The target is a SnoaL-like domain-containing protein from Rhodobacter.

Target sequence: MGKLDILRDWYDRVWIAGDLDAINDFFPQGTEATGIMPGLSLAPRDFAEFIPLMRSLVTDLRYEVLRHAEGDDWLWALLRFQGKTRRDHRPIDVSSQVAVRFTGDRFAEAYNMTDMITFFEQIGALPEQAMALCLMGEQLR

Starting antibody Fv, numbered sequentially along each chain: VH: QVQLVESGGGLVKPGGSLRLSCVSSGFDLEYFPISWVRQAPGGGLEWVANIRLQDGKIYYVDSVKGRFTSSRDNTKNSLFLQLNSLRAEDTGIYYCTRRFLFSDNWGQGTLVTVSS VL: DVVLTQSPLSLPVILGQPASISCRSSQSLLDDSGNNYLNWFQQRPGQSPRRLIYKASNRDSGVPERFSGSGSGTDFTLEISRVEAEDVGIYYCMQDLEHTYTFGQGTKVEIK

Predicted complex (target, then binder):
């Protein structure tokens, strides 16, 4: 099974289907991810809390792999995530990048960079144009 | 915004029953691990039940197994704790709590008094 | 069952001075991923408990920087670098390594 197929299986089973018991199929015990939350290493148990939190904000979640590249043990992918806000059913449309190092068919480390500013604007947690406001000197208190 | 509100406490005789409720607002209960914790007179904390999010399995402290049963109604955003065969040592303030990786939330608690 | 033992059980403190509370576990709280599943809670008078520290050393959101946690395996410490009046209350350690959680006995912190 190729690296991209494994990454798609991760999103399909864990994020789309919400199958939290599948997390250990991708992140075995004794393995952790870095770079997802500032200052934290996320073990499989931590994903079991983090994923439901994110899924509590959205419905109809789907994704598309726009680009990908492989080298040695690594896979990089550019993704588009779409869905609706759970509260008022407004569109969600954000980009994400992930870099994953594999050991065999499993993740050894993973780095994710998702456009969270746009996501927070779309769910109503930030004002529209938050990035532009901040660049122009506004403090969003 | 996020709130947990416990209710259903009261005075009951040993061997009696009570049903506690925890109503959440500002979040959907089904997406978070929830626990029941009680506090004895004099301050000690004891977890009572832990609802595992992954499979919904409920773990109870040994002293309440077979006597207490927790359940959830997602349509009412509510968690319940049925307290049966109550004993004096079950007296305390009962909290429901939502535990996050980097944050937690607690209700104000509901008082259960088991006394002759 | 995992037993957590706190020391001291009563801790008089002086405003502006450091304070320290120890928690010892009857078994290791370190998992295969290198995480220590030891938490610290604060309960101010008349309030519900509040988590301060998770995974031994990580501050919860909104917890002041004067609180820090350390330790690994079986021995853990909560430190307050400069005690403030609002820090009065009872502090508990708690383990959540598996599905059955336990608390320490509590440490009552009072201003002298």
């Amino acid at each position: 099974m190729g690296k991209l197929d494994i990454l798609r299986d991760w999103y399909d089973r864990v994020w789309i289907a919400g199958d939290l018991d599948a997390i250990n199929d991708f992140f075995p015990q004794g393995t952790e991810a870095t770079g997802i939350m500032p200052g934290l290493s996320l073990a499989p148990r931590d994903f079991a809390e983090f994923i439901p939190l994110m899924r509590s904000l959205v419905t109809d979640l789907r994704y598309e792999v726009l680009r990908h590249a492989e080298g040695d043990d690594w896979l990089w992918a550019l993704l588009r995530f779409q869905g609706k806000t759970r509260r008022d059913h407004r569109p969600i449309d954000v980009s994400s990048q992930v870099a994953v190092r594999f050991t065999g068919d499993r993740f050894a480390e993973a780095y994710n960079m998702t456009d969270m500013i746009t996501f927070f604007e779309q769910i109503g947690a930030l004002p529209e144009q938050a990035m532009a406001l901040c660049l122009m000197g506004e403090q969003l208190r | 915004q996020v709130q947990l509100v416990e209710s259903g406490g009261g005075l009951v005789k040993p061997g009696g029953s009570l049903r506690l409720s925890c109503v959440s607002s500002g979040f959907d209960l089904e997406y978070f691990p929830i626990s029941w914790v009680r506090q004895a007179p004099g301050g000690g904390l004891e977890w009572v039940a832990n609802i595992r999010l992954q499979d919904g399995k409920i773990y109870y402290v040994d002293s309440v197994k077979g006597r207490f049963t927790s359940s959830r109604d997602n349509t009412k955003n509510s968690l319940f704790l049925q307290l049966n065969s109550l004993r004096a040592e079950d007296t305390g303030i009962y909290y429901c709590t939502r535990r996050f990786l980097f944050s937690d939330n607690w209700g104000q608690g509901t008082l259960v008094t088991v006394s002759s | 069952d995992v037993v957590l033992t706190q020391s001291p059980l009563s801790l008089p403190v002086i405003l502006g001075q450091p304070a320290s509370i120890s928690c010892r576990s009857s078994q290791s709280l370190l998992d295969d991923s290198g995480n220590n599943y030891l938490n610290w809670f604060q309960q101010r008078p008349g309030q519900s408990p509040r988590r301060l520290i998770y995974k031994a050393s990580n501050r919860d959101s909104g917890v002041p920087e004067r609180f820090s946690g350390s330790g690994s395996g079986t021995d853990f410490t909560l430190e307050i670098s400069r005690v403030e009046a609002e820090d009065v209350g009872i502090y508990y350690c708690m383990q959540d390594l598996e599905h059955t959680y336990t608390f320490g006995q509590g440490t009552k912190v009072e201003i002298k």

All structures and effects described here came from computation, and none was measured experimentally.

## Step 1: light Tyr54 to Asp

Light Tyr54, a framework residue, rested against target Leu40. With Asp there, predicted binding was far weaker, and the antibody could not be placed reliably. A short, charged side chain was probably a poor partner for leucine. The starting design remained the parent sequence.

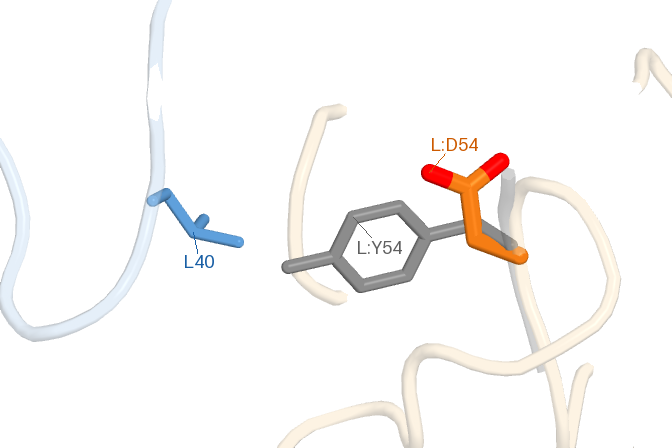
Light Tyr54 to Asp, with the old side chain in gray, the new one in orange and target Leu40 in blue. Each close-up shows one of several predicted models, with close polar atoms joined by dashes; the text follows the consensus of the predictions, so the two can differ.

## Step 2: heavy Phe32 to Ile

In CDR-H1, heavy Phe32 touched target Leu53. Substituting Ile was computed to be highly unfavorable and left the binding geometry uncertain. Both residues are hydrophobic, so the flat shape and reach of the ring likely mattered. Phe stayed.

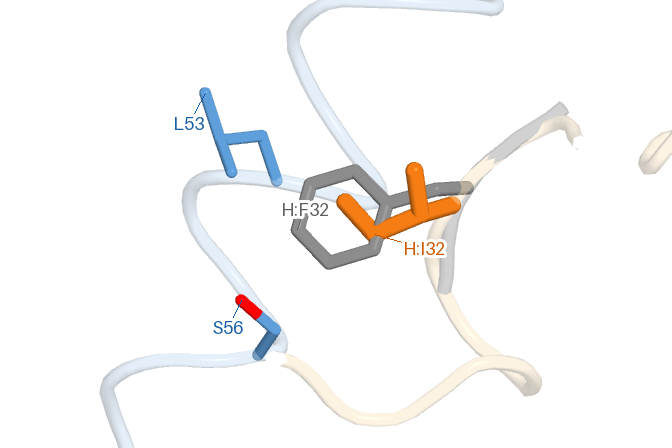
Heavy Phe32 to Ile, with target Leu53 and Ser56.

## Step 3: heavy Tyr31 to His

Heavy Tyr31, also in CDR-H1, lay against target Pro52 and Ser56 and hydrogen-bonded to target Arg86. Predicted affinity was much lower with His, and no dependable complex emerged. The smaller, more polar ring may have covered this patch poorly, and it was not kept.

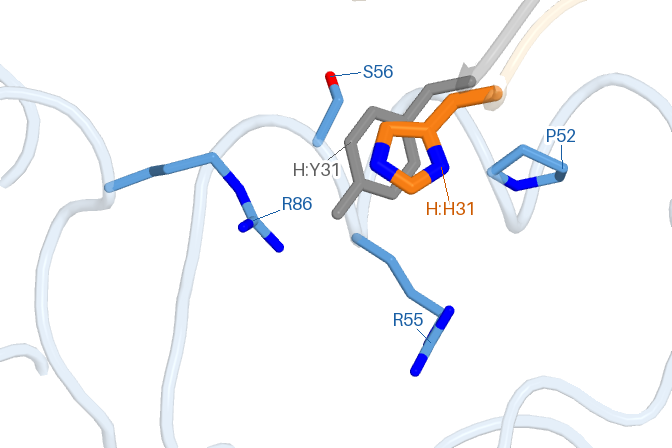
Heavy Tyr31 to His, with target Pro52, Arg55, Ser56 and Arg86.

## Step 4: light Asp96 to Asn

Light Asp96 in CDR-L3 held target Arg45 through a salt bridge and a backbone hydrogen bond. Asn gave weaker predicted binding and was dropped. Its contacts could not be assigned with confidence, but since Asn is nearly the same size, the missing charge was the likely cause.

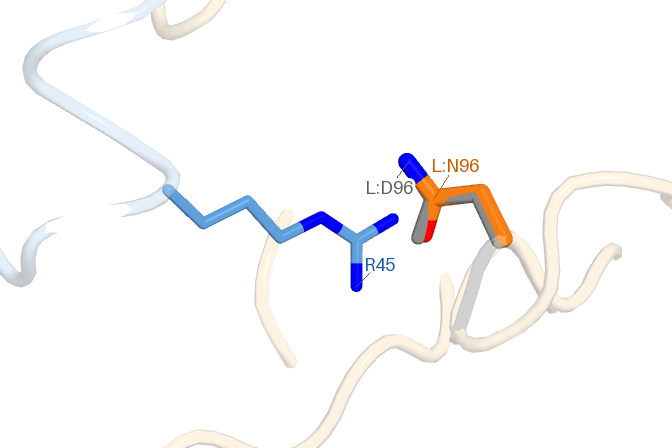
Light Asp96 to Asn, with target Arg45.

## Step 5: heavy Tyr31 to Phe

This substitution removed the hydroxyl from heavy Tyr31, the residue that met target Pro52, Ser56 and Arg86. It was computed to be favorable and entered the parent sequence.

Phe31 made no hydrogen bond and instead nestled against target Arg55, Ser56 and Arg86. Heavy Leu101 gained contact with target Leu40 and light Asp32 with target Gln29, while heavy Gln54 lost target Ala48. Together with the His result, this suggested that a six-membered ring mattered more than hydrogen bonding.

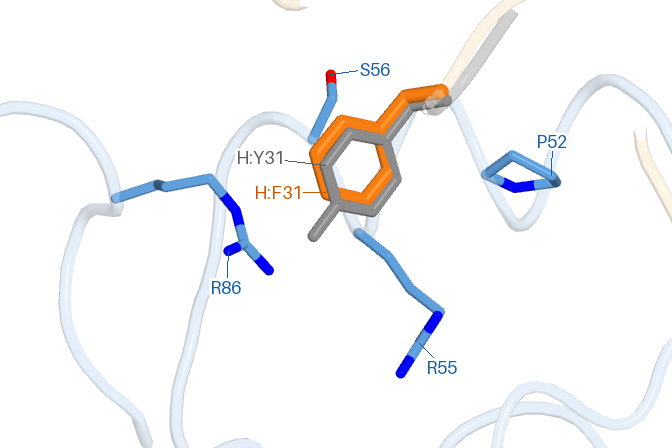
Heavy Tyr31 to Phe, with target Pro52, Arg55, Ser56 and Arg86.

## Step 6: light Ser33 to Asp

Light Ser33 in CDR-L1 hydrogen-bonded to the backbone of target Gly30. Asp left predicted affinity about the same and was not adopted. It touched target Ala43 instead, while target Arg45 lost both its salt bridge to light Asp96 and its closeness to the like-charged heavy Arg99. Those changes may have offset each other.

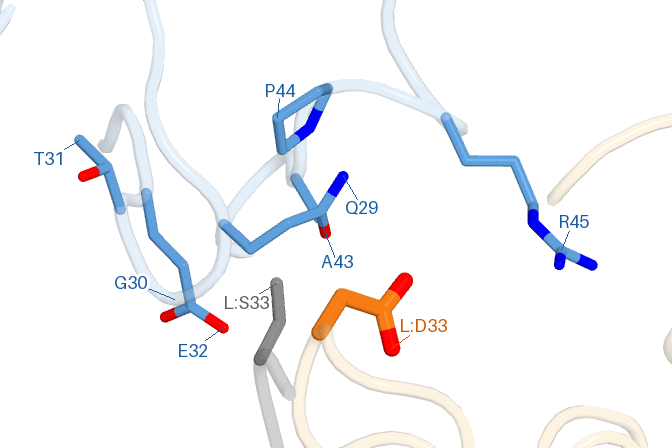
Light Ser33 to Asp, with target Gln29 through Glu32 and Ala43 through Arg45.

## Step 7: light Tyr37 to His

Light Tyr37 in CDR-L1 leaned on target Arg45. Predicted binding became much weaker with His, and the model found no convincing arrangement. Tyrosine's broad, electron-rich ring suits an arginine, and His probably offered too little of that surface. Tyr was retained.

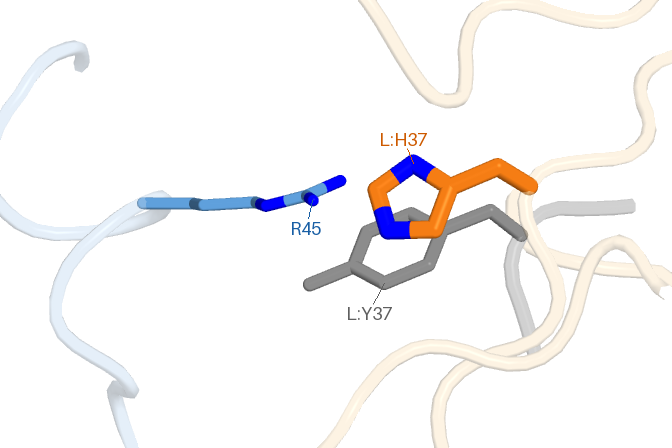
Light Tyr37 to His, with target Arg45.

## Step 8: light Glu98 to Gln

Light Glu98 in CDR-L3 had no lasting contact with the target. The change to Gln was computed to be neutral, so the parent sequence stood. Gln made no stable contact either, although light Asp32 lost target Gln29. The charge was probably too distant to matter.

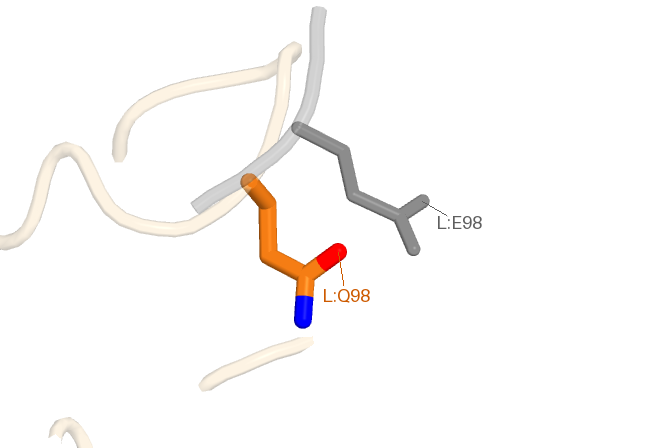
Light Glu98 to Gln, with no target residue near enough to draw.

## Step 9: light Tyr37 to Lys

The light Tyr37 ring beside target Arg45 was next exchanged for Lys. This was computed to be strongly unfavorable, with no trustworthy placement of the antibody, and was discarded. As with His, the broad ring was gone, and a positive charge may also have repelled the arginine.

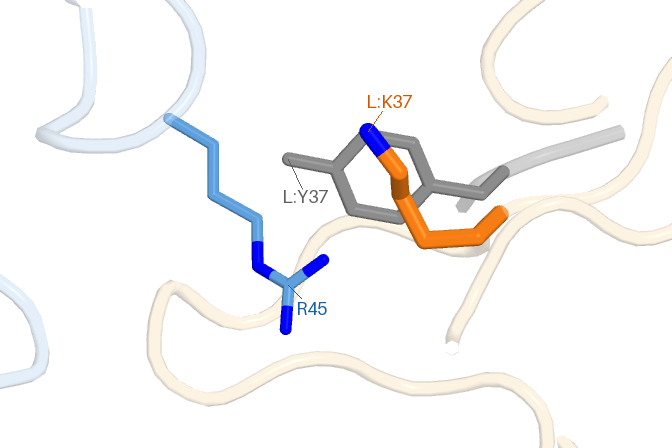
Light Tyr37 to Lys, with target Arg45.

## Step 10: heavy Phe102 to Leu

Heavy Phe102 in CDR-H3 spanned target Met37 and Leu53. With Leu, predicted affinity was lower, so Phe stayed. Leu reached only Met37, and target Glu49 lost its contact with heavy Phe100 and its hydrogen bond with heavy Leu101. The larger ring seemed to help seat the whole loop.

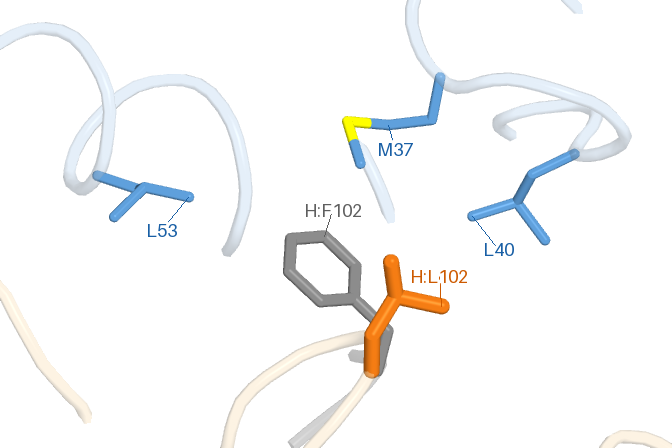
Heavy Phe102 to Leu, with target Met37, Leu40 and Leu53.

## Step 11: heavy Arg99 to Ser

Heavy Arg99 in CDR-H3 sat near target Arg45, bringing two positive charges together. Ser hardly altered predicted binding and was not carried forward. It made no persistent contact, and heavy Leu101 shifted from target Leu40 to target Phe50. Any relief from repulsion was apparently small or cancelled out.

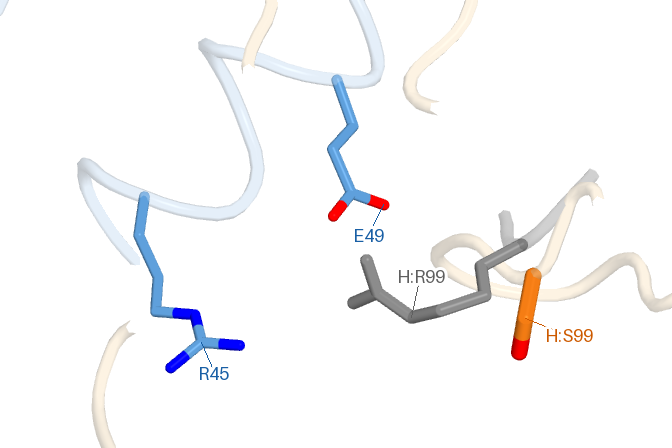
Heavy Arg99 to Ser, with target Arg45 and Glu49.

## Step 12: heavy Phe100 to His

Heavy Phe100 in CDR-H3 lay against target Glu49 and Leu53. Predicted binding was stronger with His, which joined the parent sequence.

His100 kept both contacts and added a hydrogen bond to the backbone of target Glu49. Heavy Phe102 also reached target Leu40 and Phe50. A polar ring probably suited this spot because it could cover the leucine while pairing with the nearby backbone.

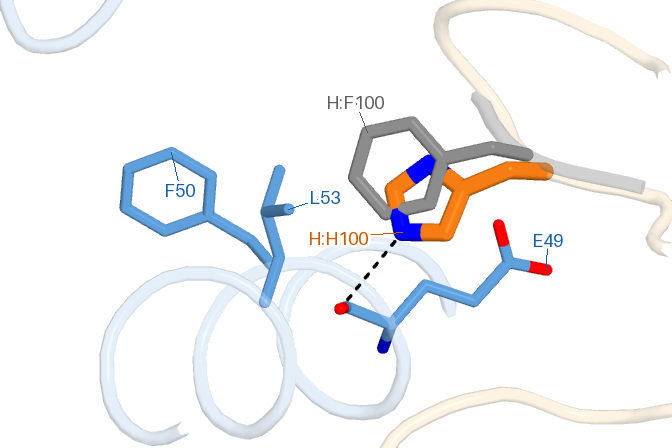
Heavy Phe100 to His, with target Glu49, Phe50 and Leu53.

## Step 13: light Asn35 to His

Light Asn35 in CDR-L1 hydrogen-bonded to target Glu32. Predicted affinity was essentially unchanged with His, and Asn remained.

His kept that bond and added one to target Ser41, while light Ser33 bonded to the backbone of target Thr31. However, heavy Leu53 lost target Leu20, and target Arg45 parted from light Asp96's charge and from heavy Arg99. Gains and losses may have balanced.

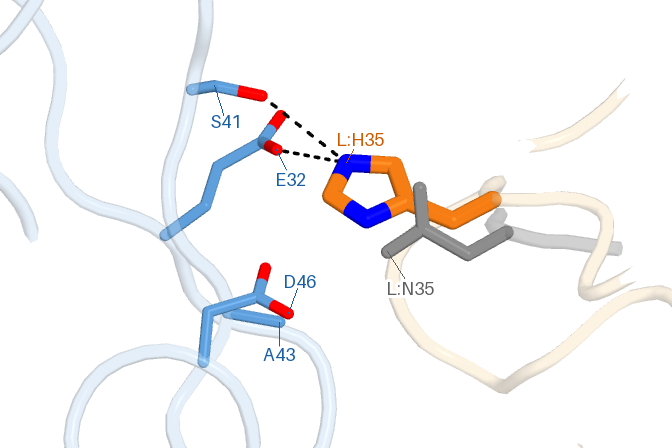
Light Asn35 to His, with target Glu32, Ser41, Ala43 and Asp46.

## Step 14: heavy Phe32 to Trp

Heavy Phe32 now touched target Leu53 and Ser56. Enlarging it to Trp made predicted binding far weaker and left the complex poorly defined, so it was rejected. With Ile also unfavorable, the site appeared to require Phe's particular size and shape.

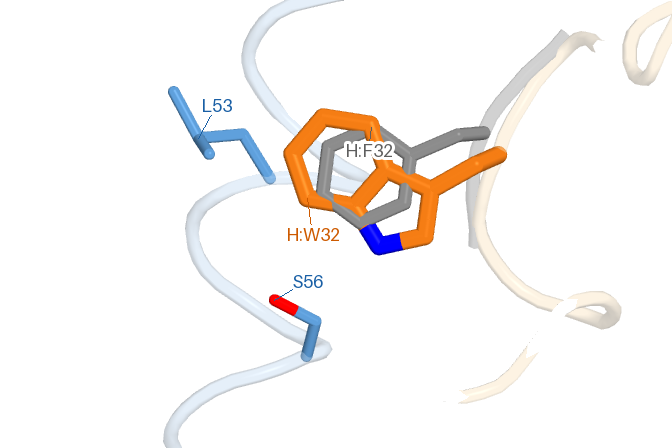
Heavy Phe32 to Trp, with target Leu53 and Ser56.

## Step 15: heavy Gln54 to Asn

Heavy Gln54 in CDR-H2 contacted target Leu20 and Ala48. Shortening it to Asn had little effect on predicted affinity, and Gln was kept. Asn still touched Leu20 but exchanged Ala48 for a hydrogen bond to target Asp21, apparently an even trade.

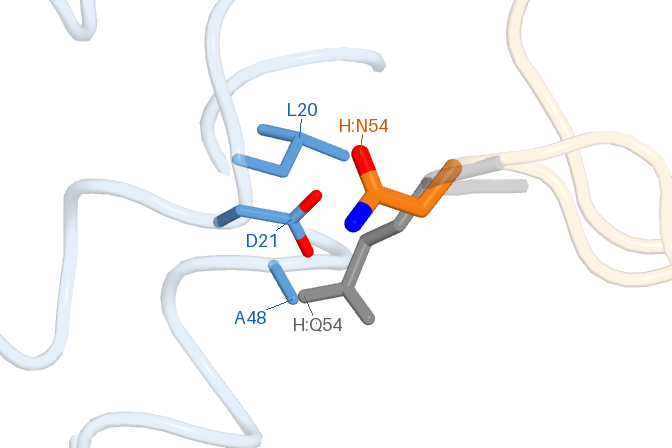
Heavy Gln54 to Asn, with target Leu20, Asp21 and Ala48.

## Step 16: heavy Leu101 to Tyr

Heavy Leu101 in CDR-H3 rested on target Asp46 and made a backbone hydrogen bond with target Glu49. Tyr was computed to be very unfavorable and was set aside.

It touched target Leu40, Leu42 and Asp46, but both it and heavy His100 lost their bonds to target Glu49. His100 also lost its packing there, and light Asp96 its salt bridge to target Arg45. The bulky ring probably displaced the loop.

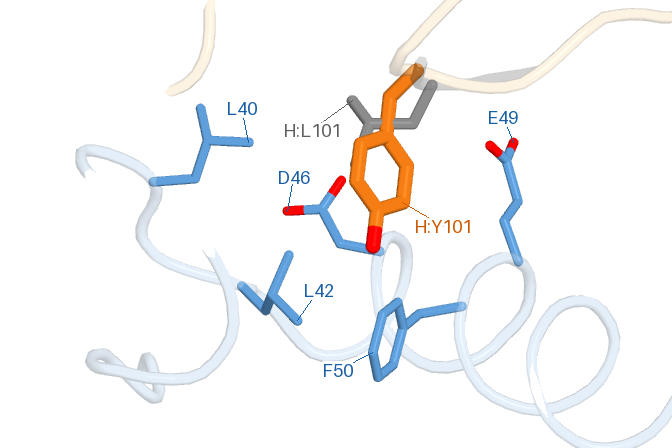
Heavy Leu101 to Tyr, with target Leu40, Leu42, Asp46, Glu49 and Phe50.

## The resulting design

The best design carried heavy Tyr31 to Phe and heavy Phe100 to His. Its predicted binding was far stronger than the starting design's, and the modelled interface was moderately confident.

Final sequence: VH: QVQLVESGGGLVKPGGSLRLSCVSSGFDLEFFPISWVRQAPGGGLEWVANIRLQDGKIYYVDSVKGRFTSSRDNTKNSLFLQLNSLRAEDTGIYYCTRRHLFSDNWGQGTLVTVSS VL: DVVLTQSPLSLPVILGQPASISCRSSQSLLDDSGNNYLNWFQQRPGQSPRRLIYKASNRDSGVPERFSGSGSGTDFTLEISRVEAEDVGIYYCMQDLEHTYTFGQGTKVEIK

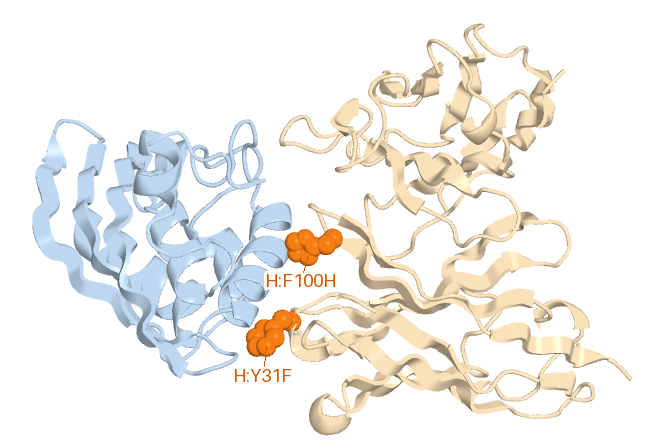
The final complex, with the target in pale blue, the binder in pale orange and the substituted side chains as orange spheres.

## What the predictions favored

Around target Pro52, Leu53 and Ser56, the predictions favored Phe at heavy 31 and 32. In CDR-H3 they favored His at heavy 100 and a compact Leu at heavy 101, both hydrogen-bonded to target Glu49. Phe at heavy 102 suited the hydrophobic patch of target Met37, Leu40, Phe50 and Leu53.

On the light chain, target Arg45 was best served by Tyr37 and a negative charge at 96, although some variants lost that salt bridge at no net predicted cost. Tyr was also preferred to Asp at light 54. Light 33, 35 and 98 and heavy 54 and 99 tolerated the substitutions tried, without predicted gain.

The predictions argued against replacing the contacting rings with aliphatic or charged side chains, enlarging heavy 32 or 101, and placing His at heavy 31 or light 37. A polar ring was favored only where it kept the existing packing and found a backbone partner.